Engineer: The target is a probable nicotinate-nucleotide adenylyltransferase from Bacillota: MSPIGIYGGSFDPIHLGHLLLAESAREELSLDQVIFVPALQSPFKGHPPLVTGEEREEMIKLAVEDNKFLTVSGVELKRRPPSYTIDTLQYFNRVSPEQELYLLMGQDSLDDLMDWYKFEEIFLLAKIAVGARPGFPQTLPKALEKYKNLSRESRGIIFFTNPNIDISSSQIRERIRNRNSVRYWLPSRVLSYIEEKKLYL

The starting antibody Fv, with heavy (HC) and light (LC) chains each numbered sequentially, is: VH: EVQLQQSGPDLVKPGASVKISCKTSGYTFNGYRMHWVKQSHGKSLEWIGGISPSKGTTSYNQKFKDKATMTVDKSSSTGYMELRSLTSEDSAVYYCTRFEFNIKTAEEVEYWGQGTLVTVSS VL: DIQMTQTTSSLSASLGDRVTITCSASQGISYFVNWYQQKPDGTVKLLIYYAFSKASGVPSRFSGSGSGTDYSLTISNLEPEDIATYYCQQDYSDLRTFGGGTKLEIK

In silico complex, binder last:
């Protein structure tokens, strides 16, 4: 069976940068599905996400509703904190044991990977695929160098080509707080949801 | 409709072997592992092992490693479990099961065969 | 091996009651617990997987809860067809193990 991609993050909110990374990975790695997994809270951030997990999950549903290859799982939202990526990978390994897992991330997450709870065990459950931004060096922290020298057919860390989109959730939150437009920064249905629920003000 | 159809009951002599079949009909055979479970009369369920239909790889409960052998035939969508060197302690109902999970719909189903009664004569 | 303990082997309740069946693991199992219903005729059915997720076609009166080592199955409005034995089962390790079962009888 074709592999599945697991894309974890706060998605606070989800935006076109996230969607482009997911779609790029899906195409280049021939994934059956890419599953967005909103976090309840990150063990690396000093604060919880600004909106509820249920609201973030709903925004992701709206963002991907017309793409048959993209979906969302609330599995991390059901767990008591702290919720770790290794537990999420174990979950998908149990419910889809015949499909290989790719853990998808951007460069920023790769730079922090060695600090993740049981990060070495992640490589036992998934291959790691990192979106490479055109015009930026592909950097690998020294602690992870033993994992780089691998093909797409083996375990470890691989890079895939990702459009260079300078959009972040922080920029979107700041623009909303300042009453600036975020139209075209995220899908229109997500924008409508944010406005209806008065999120990030 | 997905069904797991098991072979009928067997009465066997001590020291003999028995081979139980489990045929999958309805949906896709190759996507998920087939598991085997033992239940002695009046007792709890015991997991025997699981087998991947696509890869043929197996995992066994160590208690059953020398007792049971699981195989699959992908062309007939049928799994098999052979029990050897039978004793009265092997008298039980044996089930095959398959877990299915649809990632897009988040729907999960586990299918169970009807059970196969094996009776080892004293 | 991870042992699963259901300390209540038999339980009686009236129709319409809220019933809770408990299960304890010998170590933390990170929500990797399933709940099964076995009818008197031997038919076995998955009710709950991953501690709280209802399997397809399972009535809304069934729910799961818990964390760490301690997990529960709840039936919020007992119906006649719920006469069965209920088993918990862990799949955290490669060796899957079942609890001893809790037989539910209706008064």
């Amino acid at each position: 069976m074709s592999p599945i991609g697991i894309y974890g993050g706060s998605f606070d909110p989800i935006h076109l940068g996230h969607l482009l990374l997911a779609e790029s990975a899906r195409e280049e790695l021939s994934l059956d599905q890419v599953i967005f997994v909103p976090a309840l809270q990150s063990p690396f951030k000093g604060h919880p996400p600004l909106v509820t997990g249920e609201e973030r999950e709903e925004m992701i549903k709206l963002a991907v509703e017309d793409n048959k290859f993209l979906t969302v799982s609330g599995v991390e939202l059901k767990r008591r904190p702290p919720s770790y990526t290794i537990d999420t990978l174990q979950y998908f390994n149990r419910v889809s044991p015949e499909q290989e897992l790719y853990l998808l991330m951007g460069q920023d997450s790769l730079d922090d990977l060695m600090d993740w709870y049981k990060f070495e065990e992640i490589f036992l459950l998934a291959k790691i695929a990192v979106g490479a931004r055109p015009g930026f060096p592909q950097t690998l922290p020294k602690a992870l160098e033993k994992y780089k020298n691998l093909s797409r057919e083996s375990r470890g860390i691989i890079f895939f080509t990702n459009p260079n989109i300078d959009i972040s959730s922080s920029q979107i939150r700041e623009r909303i707080r300042n009453r600036n437009s975020v139209r075209y920064w995220l899908p229109s249905r997500v924008l409508s949801y944010i406005e209806e629920k008065k999120l990030y003000l | 409709e997905v069904q797991l159809q098991q072979s009928g009951p067997d009465l066997v002599k001590p020291g003999a072997s028995v081979k139980i079949s489990c045929k999958t009909s309805g949906y896709t055979f190759n996507g998920y592992r087939m598991h085997w479970v033992k239940q002695s009369h009046g007792k709890s369920l015991e997991w025997i092992g699981g087998i991947s239909p696509s890869k043929g790889t197996t995992s066994y409960n160590q208690k059953f490693k020398d007792k049971a052998t699981m195989t699959v035939d992908k062309s007939s969508s049928t799994g098999y479990m052979e029990l050897r060197s039978l004793t009265s302690e092997d008298s039980a109902v044996y089930y095959c099961t398959r877990f299915e999970f649809n990632i897009k719909t988040a729907e999960e189903v586990e299918y169970w065969g009807q059970g196969t009664l094996v009776t080892v004569s004293s | 091996d991870i042992q699963m303990t259901q300390t209540t082997s038999s339980l009686s309740a009236s129709l319409g009651d809220r019933v809770t069946i408990t299960c304890s693991a010998s170590q933390g199992i990170s929500y990797f617990v399933n709940w099964y219903q076995q009818k008197p005729d031997g038919t076995v059915k998955l009710l709950i997987y991953y501690a709280f997720s209802k399997a397809s076609g399972v009535p809304s009166r069934f729910s799961g809860s818990g964390s760490g080592t301690d997990y529960s199955l709840t039936i919020s409005n007992l119906e006649p067809e719920d006469i069965a034995t209920y088993y918990c089962q862990q799949d955290y390790s490669d060796l899957r193990t079942f609890g001893g079962g809790t037989k539910l009888e209706i008064k």

Analyst: Nothing here is measured; all structures and effects on binding are a model's predictions.

Engineer: The first trial swaps F to H at HC position 101 and Y to G at LC position 50. What happens?

Analyst: Predicted affinity falls sharply. HC F101, in CDR-H3, rests against target V95, while LC Y50, in CDR-L2, contacts target V75 and Y91 and hydrogen-bonds to R79. The variant has no reliable placement, and neither swap can be singled out.

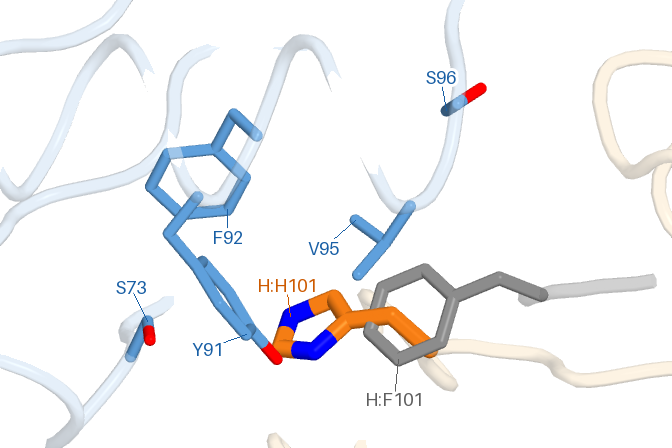
F to H at HC 101, old side chain gray and new orange, with target Y91, F92 and V95 in blue. Dashes in these pictures mark polar contacts in a single prediction; a bond that most other predictions lack is treated as absent in the text.

Engineer: What about F to M at HC 101, Y to S at LC 31 and S to T at LC 53?

Analyst: Computed binding goes far down. Originally, LC Y31 lies against target R79 and hydrogen-bonds to the R80 backbone, and LC S53 bonds to target K78. Removing two interface rings may be costly, but the new contacts are uncertain.

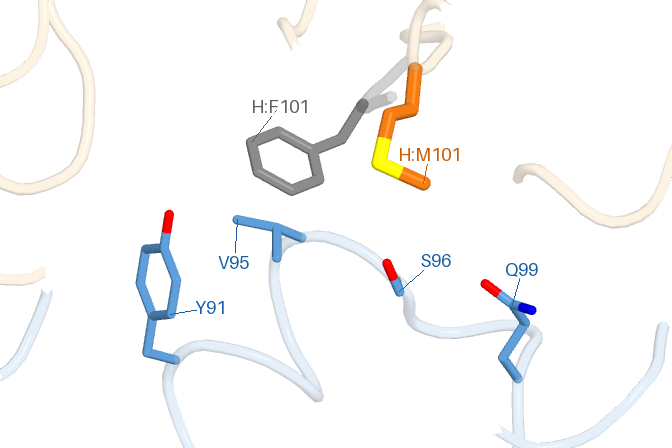
F to M at HC 101, overlaid on the earlier pose, with target Y91 and V95.

Engineer: And F to D at LC 52 alone?

Analyst: It is predicted to be strongly deleterious. This CDR-L2 ring leans on target K78. Aspartate could in principle pair with lysine, yet no dependable complex emerges, suggesting that covering the lysine's hydrocarbon stem matters more.

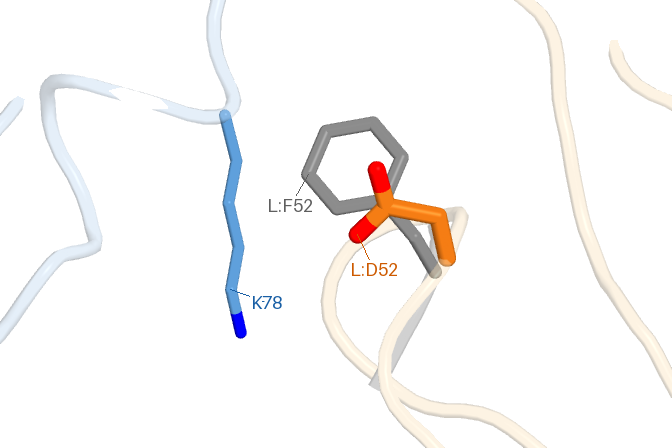
F to D at LC 52, overlaid on the earlier pose, with target K78.

Engineer: How do F to L at HC 99 and F to W at HC 101 fare?

Analyst: Predicted affinity is lower. Both phenylalanines touch target V95. The tryptophan also reaches target I35, F92 and S96, but the leucine makes no lasting contact, and HC R33 leaves target P97. The larger ring's reach apparently cannot offset the losses.

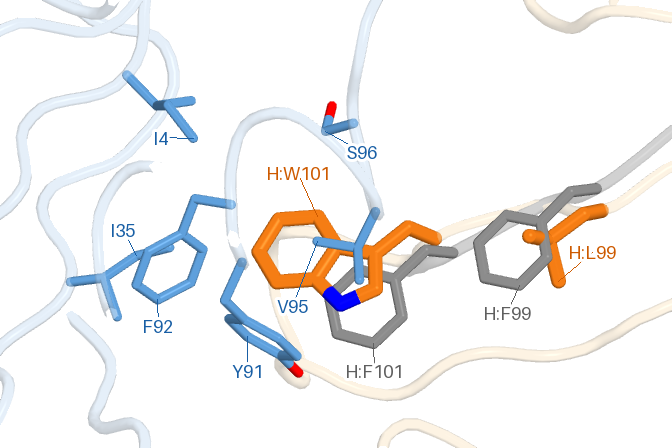
F to L at HC 99 and F to W at HC 101, with target I35, F92 and V95.

Engineer: Next is Y to Q at LC 31 with Y to W at LC 92.

Analyst: The predicted effect is strongly negative. LC 31 gives up the ring that meets target R79. LC Y92, in CDR-L3, bonds to target R94 through its backbone, which tryptophan could also do, but the variant's placement is too uncertain to tell.

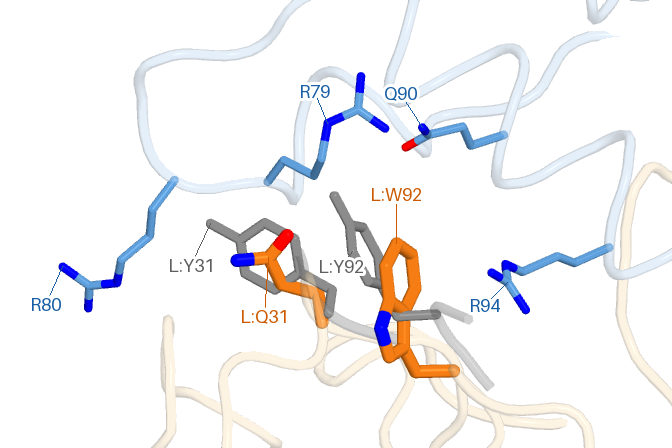
Y to Q at LC 31 and Y to W at LC 92, with target R79, R80 and R94.

Engineer: What does S to N at HC 52 do?

Analyst: Predicted affinity rises greatly, making this the current lead. Both side chains hydrogen-bond from CDR-H2 to target E98, but the longer amide may let the heavy chain settle differently. HC F101 gains target F92, HC A106 meets target S73, and the HC K104 backbone bonds to target T71. In exchange, HC R33, I103 and K104 lose contact with target P97, I35 and Q33, respectively.

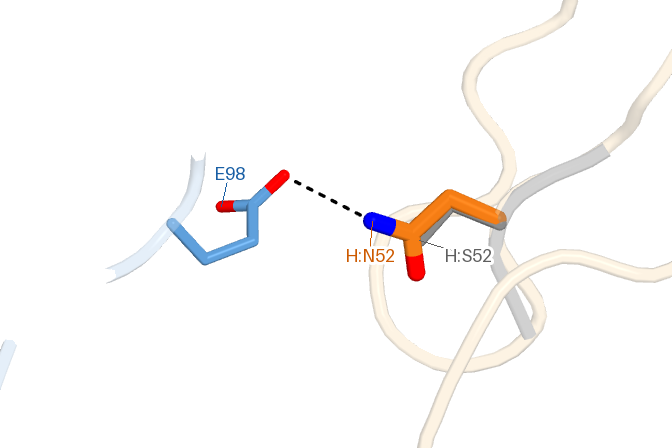
S to N at HC 52, the old binder overlaid on the new pose, with target E98.

Engineer: On that lead, what about K to N at HC 55 and I to H at HC 103?

Analyst: Computed binding goes down steeply. HC K55 forms a salt bridge with target E98, which neutral asparagine cannot replace. At HC 103, histidine keeps target I4 but trades Q33 for Q99 and a hydrogen bond to S96. Either the lost charge or the added polarity could be responsible.

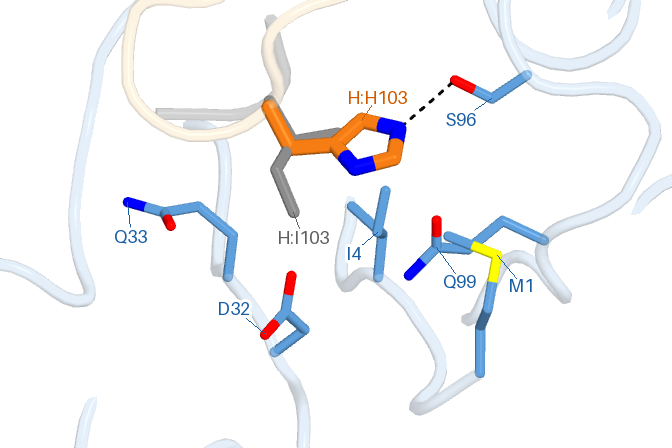
I to H at HC 103, with target I4, Q33, S96 and Q99.

Engineer: And I to P at HC 103, K to R at HC 104 and T to I at HC 105?

Analyst: Predicted affinity is much lower. Proline retains target I4 and Q33, the backbone bond to target T71 shifts from HC 104 to HC 103, and arginine rests on target Q33. HC 105 only grazes the target either way. These contacts hardly explain the drop; proline may constrain CDR-H3 unfavorably.

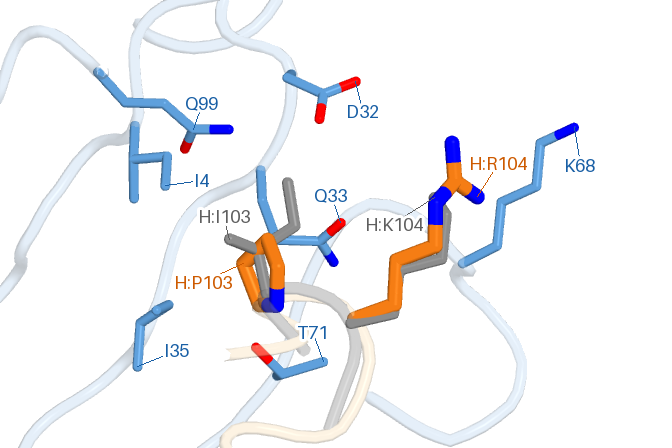
I to P at HC 103 and K to R at HC 104, with target I4, Q33 and T71.

Engineer: What comes of G to S at HC 31?

Analyst: It is predicted to be neutral, and the current lead stays. Neither residue at this CDR-H1 position engages the target consistently.

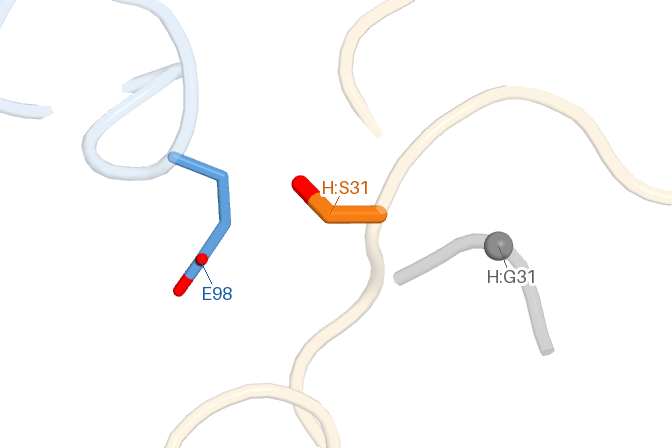
G to S at HC 31, with target E98.

Engineer: How about F to D at LC 52 with S to W at LC 93?

Analyst: The pair is predicted to be highly deleterious. In the current lead, LC F52 covers target K78 and R79, and the LC S93 backbone bonds to target R94. The variant cannot be placed reliably. Aspartate alone does similar damage earlier, so tryptophan's role is unclear.

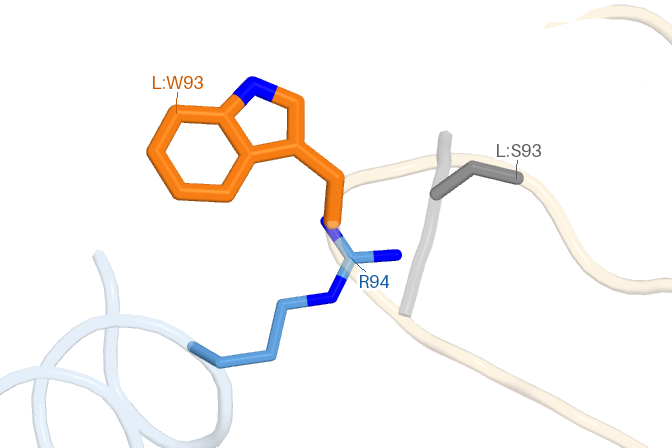
S to W at LC 93, overlaid on the earlier pose, with target R94.

Engineer: And F to E at HC 101?

Analyst: Predicted affinity falls a long way. The phenylalanine sits against target F92, V95 and S96. No trustworthy arrangement emerges with glutamate, plausibly because burying a charge on this largely hydrophobic patch is expensive.

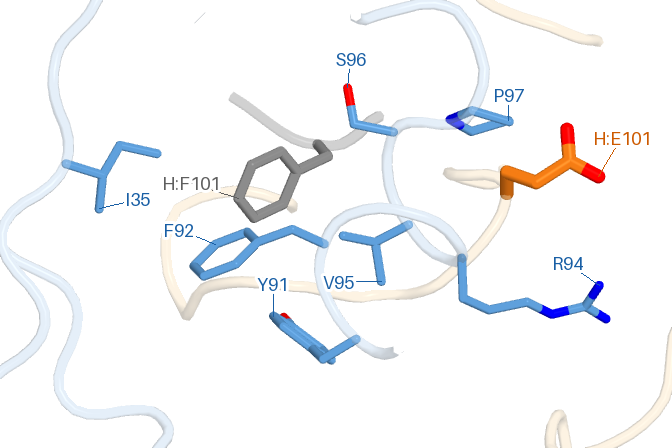
F to E at HC 101, overlaid on the earlier pose, with target F92, V95 and S96.

Engineer: Next come G to S at HC 31, K to R at HC 104 and S to T at LC 93.

Analyst: Computed binding goes up, and all three enter the current lead. HC R104 keeps the backbone bond to target T71 while adding hydrogen bonds to target Q33 and the D32 backbone, plus contact with F69. HC 31 still lacks a stable contact, and LC 93 keeps its backbone bond to target R94. Arginine's broad guanidinium group is the likeliest contributor, though no trial isolates it.

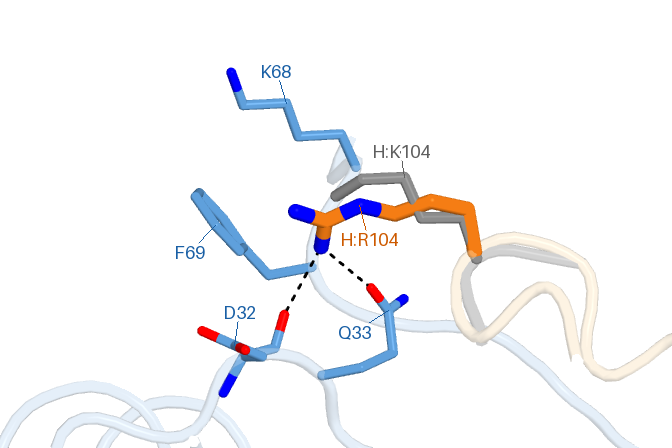
K to R at HC 104, with target D32, Q33 and F69.

Engineer: What about K to A at HC 55, F to D at LC 52 and D to E at LC 91?

Analyst: The predicted effect is heavily negative. The swaps remove the lysine paired with target E98 and the ring over target K78 and R79, and lengthen an acid paired with target R94. New contacts are unresolved, but aspartate at LC 52 could suffice to explain the result.

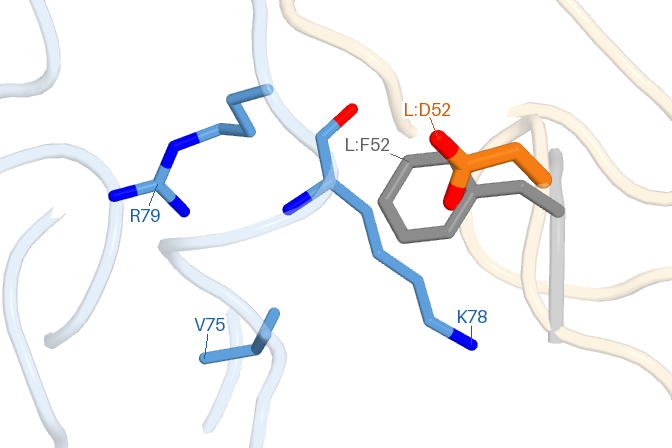
F to D at LC 52, with target V75, K78 and R79.

Engineer: How do Y to F at LC 50 and F to I at LC 52 fare?

Analyst: Predicted affinity is lower. LC F50 keeps target V75 and Y91, and LC I52 keeps target K78, but both lose target R79, including the tyrosine's hydrogen bond. Hydrophobicity alone seems insufficient to hold that arginine.

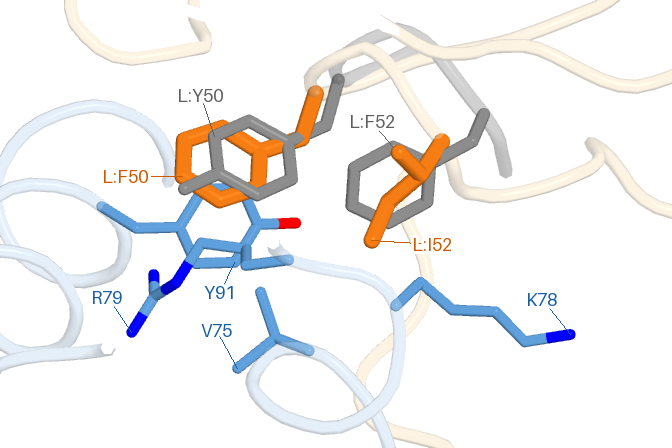
Y to F at LC 50 and F to I at LC 52, with target V75, K78, R79 and Y91.

Engineer: And D to Y at LC 91 with T to E at LC 93?

Analyst: The pair is predicted to be beneficial and is kept. Both positions retain backbone bonds to target R94, although LC 91 loses its salt bridge there. Elsewhere, HC R33 gains one with target E98. The local contacts do not explain the improvement, which may reflect a shift across the interface.

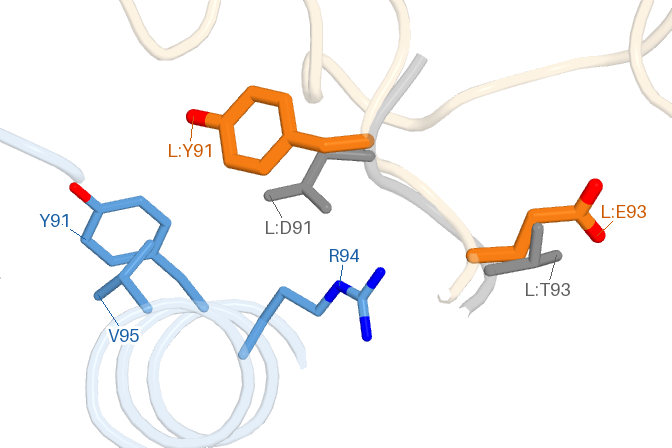
D to Y at LC 91 and T to E at LC 93, with target Y91, R94 and V95.

Engineer: Which design is best overall?

Analyst: That one, with predicted affinity far higher than at the start and a confidently modelled interface. It carries HC S31, N52 and R104 with LC Y91 and E93: VH: EVQLQQSGPDLVKPGASVKISCKTSGYTFNSYRMHWVKQSHGKSLEWIGGINPSKGTTSYNQKFKDKATMTVDKSSSTGYMELRSLTSEDSAVYYCTRFEFNIRTAEEVEYWGQGTLVTVSS VL: DIQMTQTTSSLSASLGDRVTITCSASQGISYFVNWYQQKPDGTVKLLIYYAFSKASGVPSRFSGSGSGTDYSLTISNLEPEDIATYYCQQYYEDLRTFGGGTKLEIK

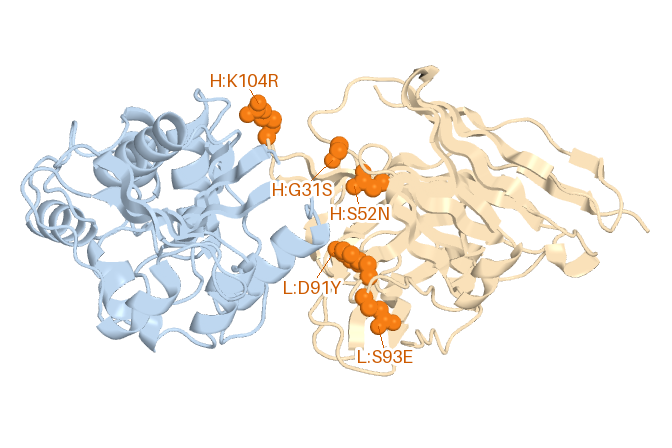
The final complex, target pale blue and binder pale orange, with side chains changed from the start as orange spheres.

Engineer: So what does this target want from a binder?

Analyst: The predictions favor phenylalanines at HC 99 and 101 around target V95, isoleucine at HC 103 against target I4, and arginine at HC 104 beside target D32 and Q33. Target E98 suits hydrogen-bond donors and positive charge: most clearly HC N52, with HC R33 and K55 alongside.

They also favor aromatic rings at LC 31, 50 and 52 along target K78 to R80, probably including the LC Y50 hydroxyl. Target R94 is held by LC F32, acidic LC D94 and the backbone of LC 91 and 93, where side chains have some freedom. The clearest things to avoid are acids at HC 101 and LC 52; combined swaps also caution against proline or histidine at HC 103 and losing the LC 31 or 50 tyrosines.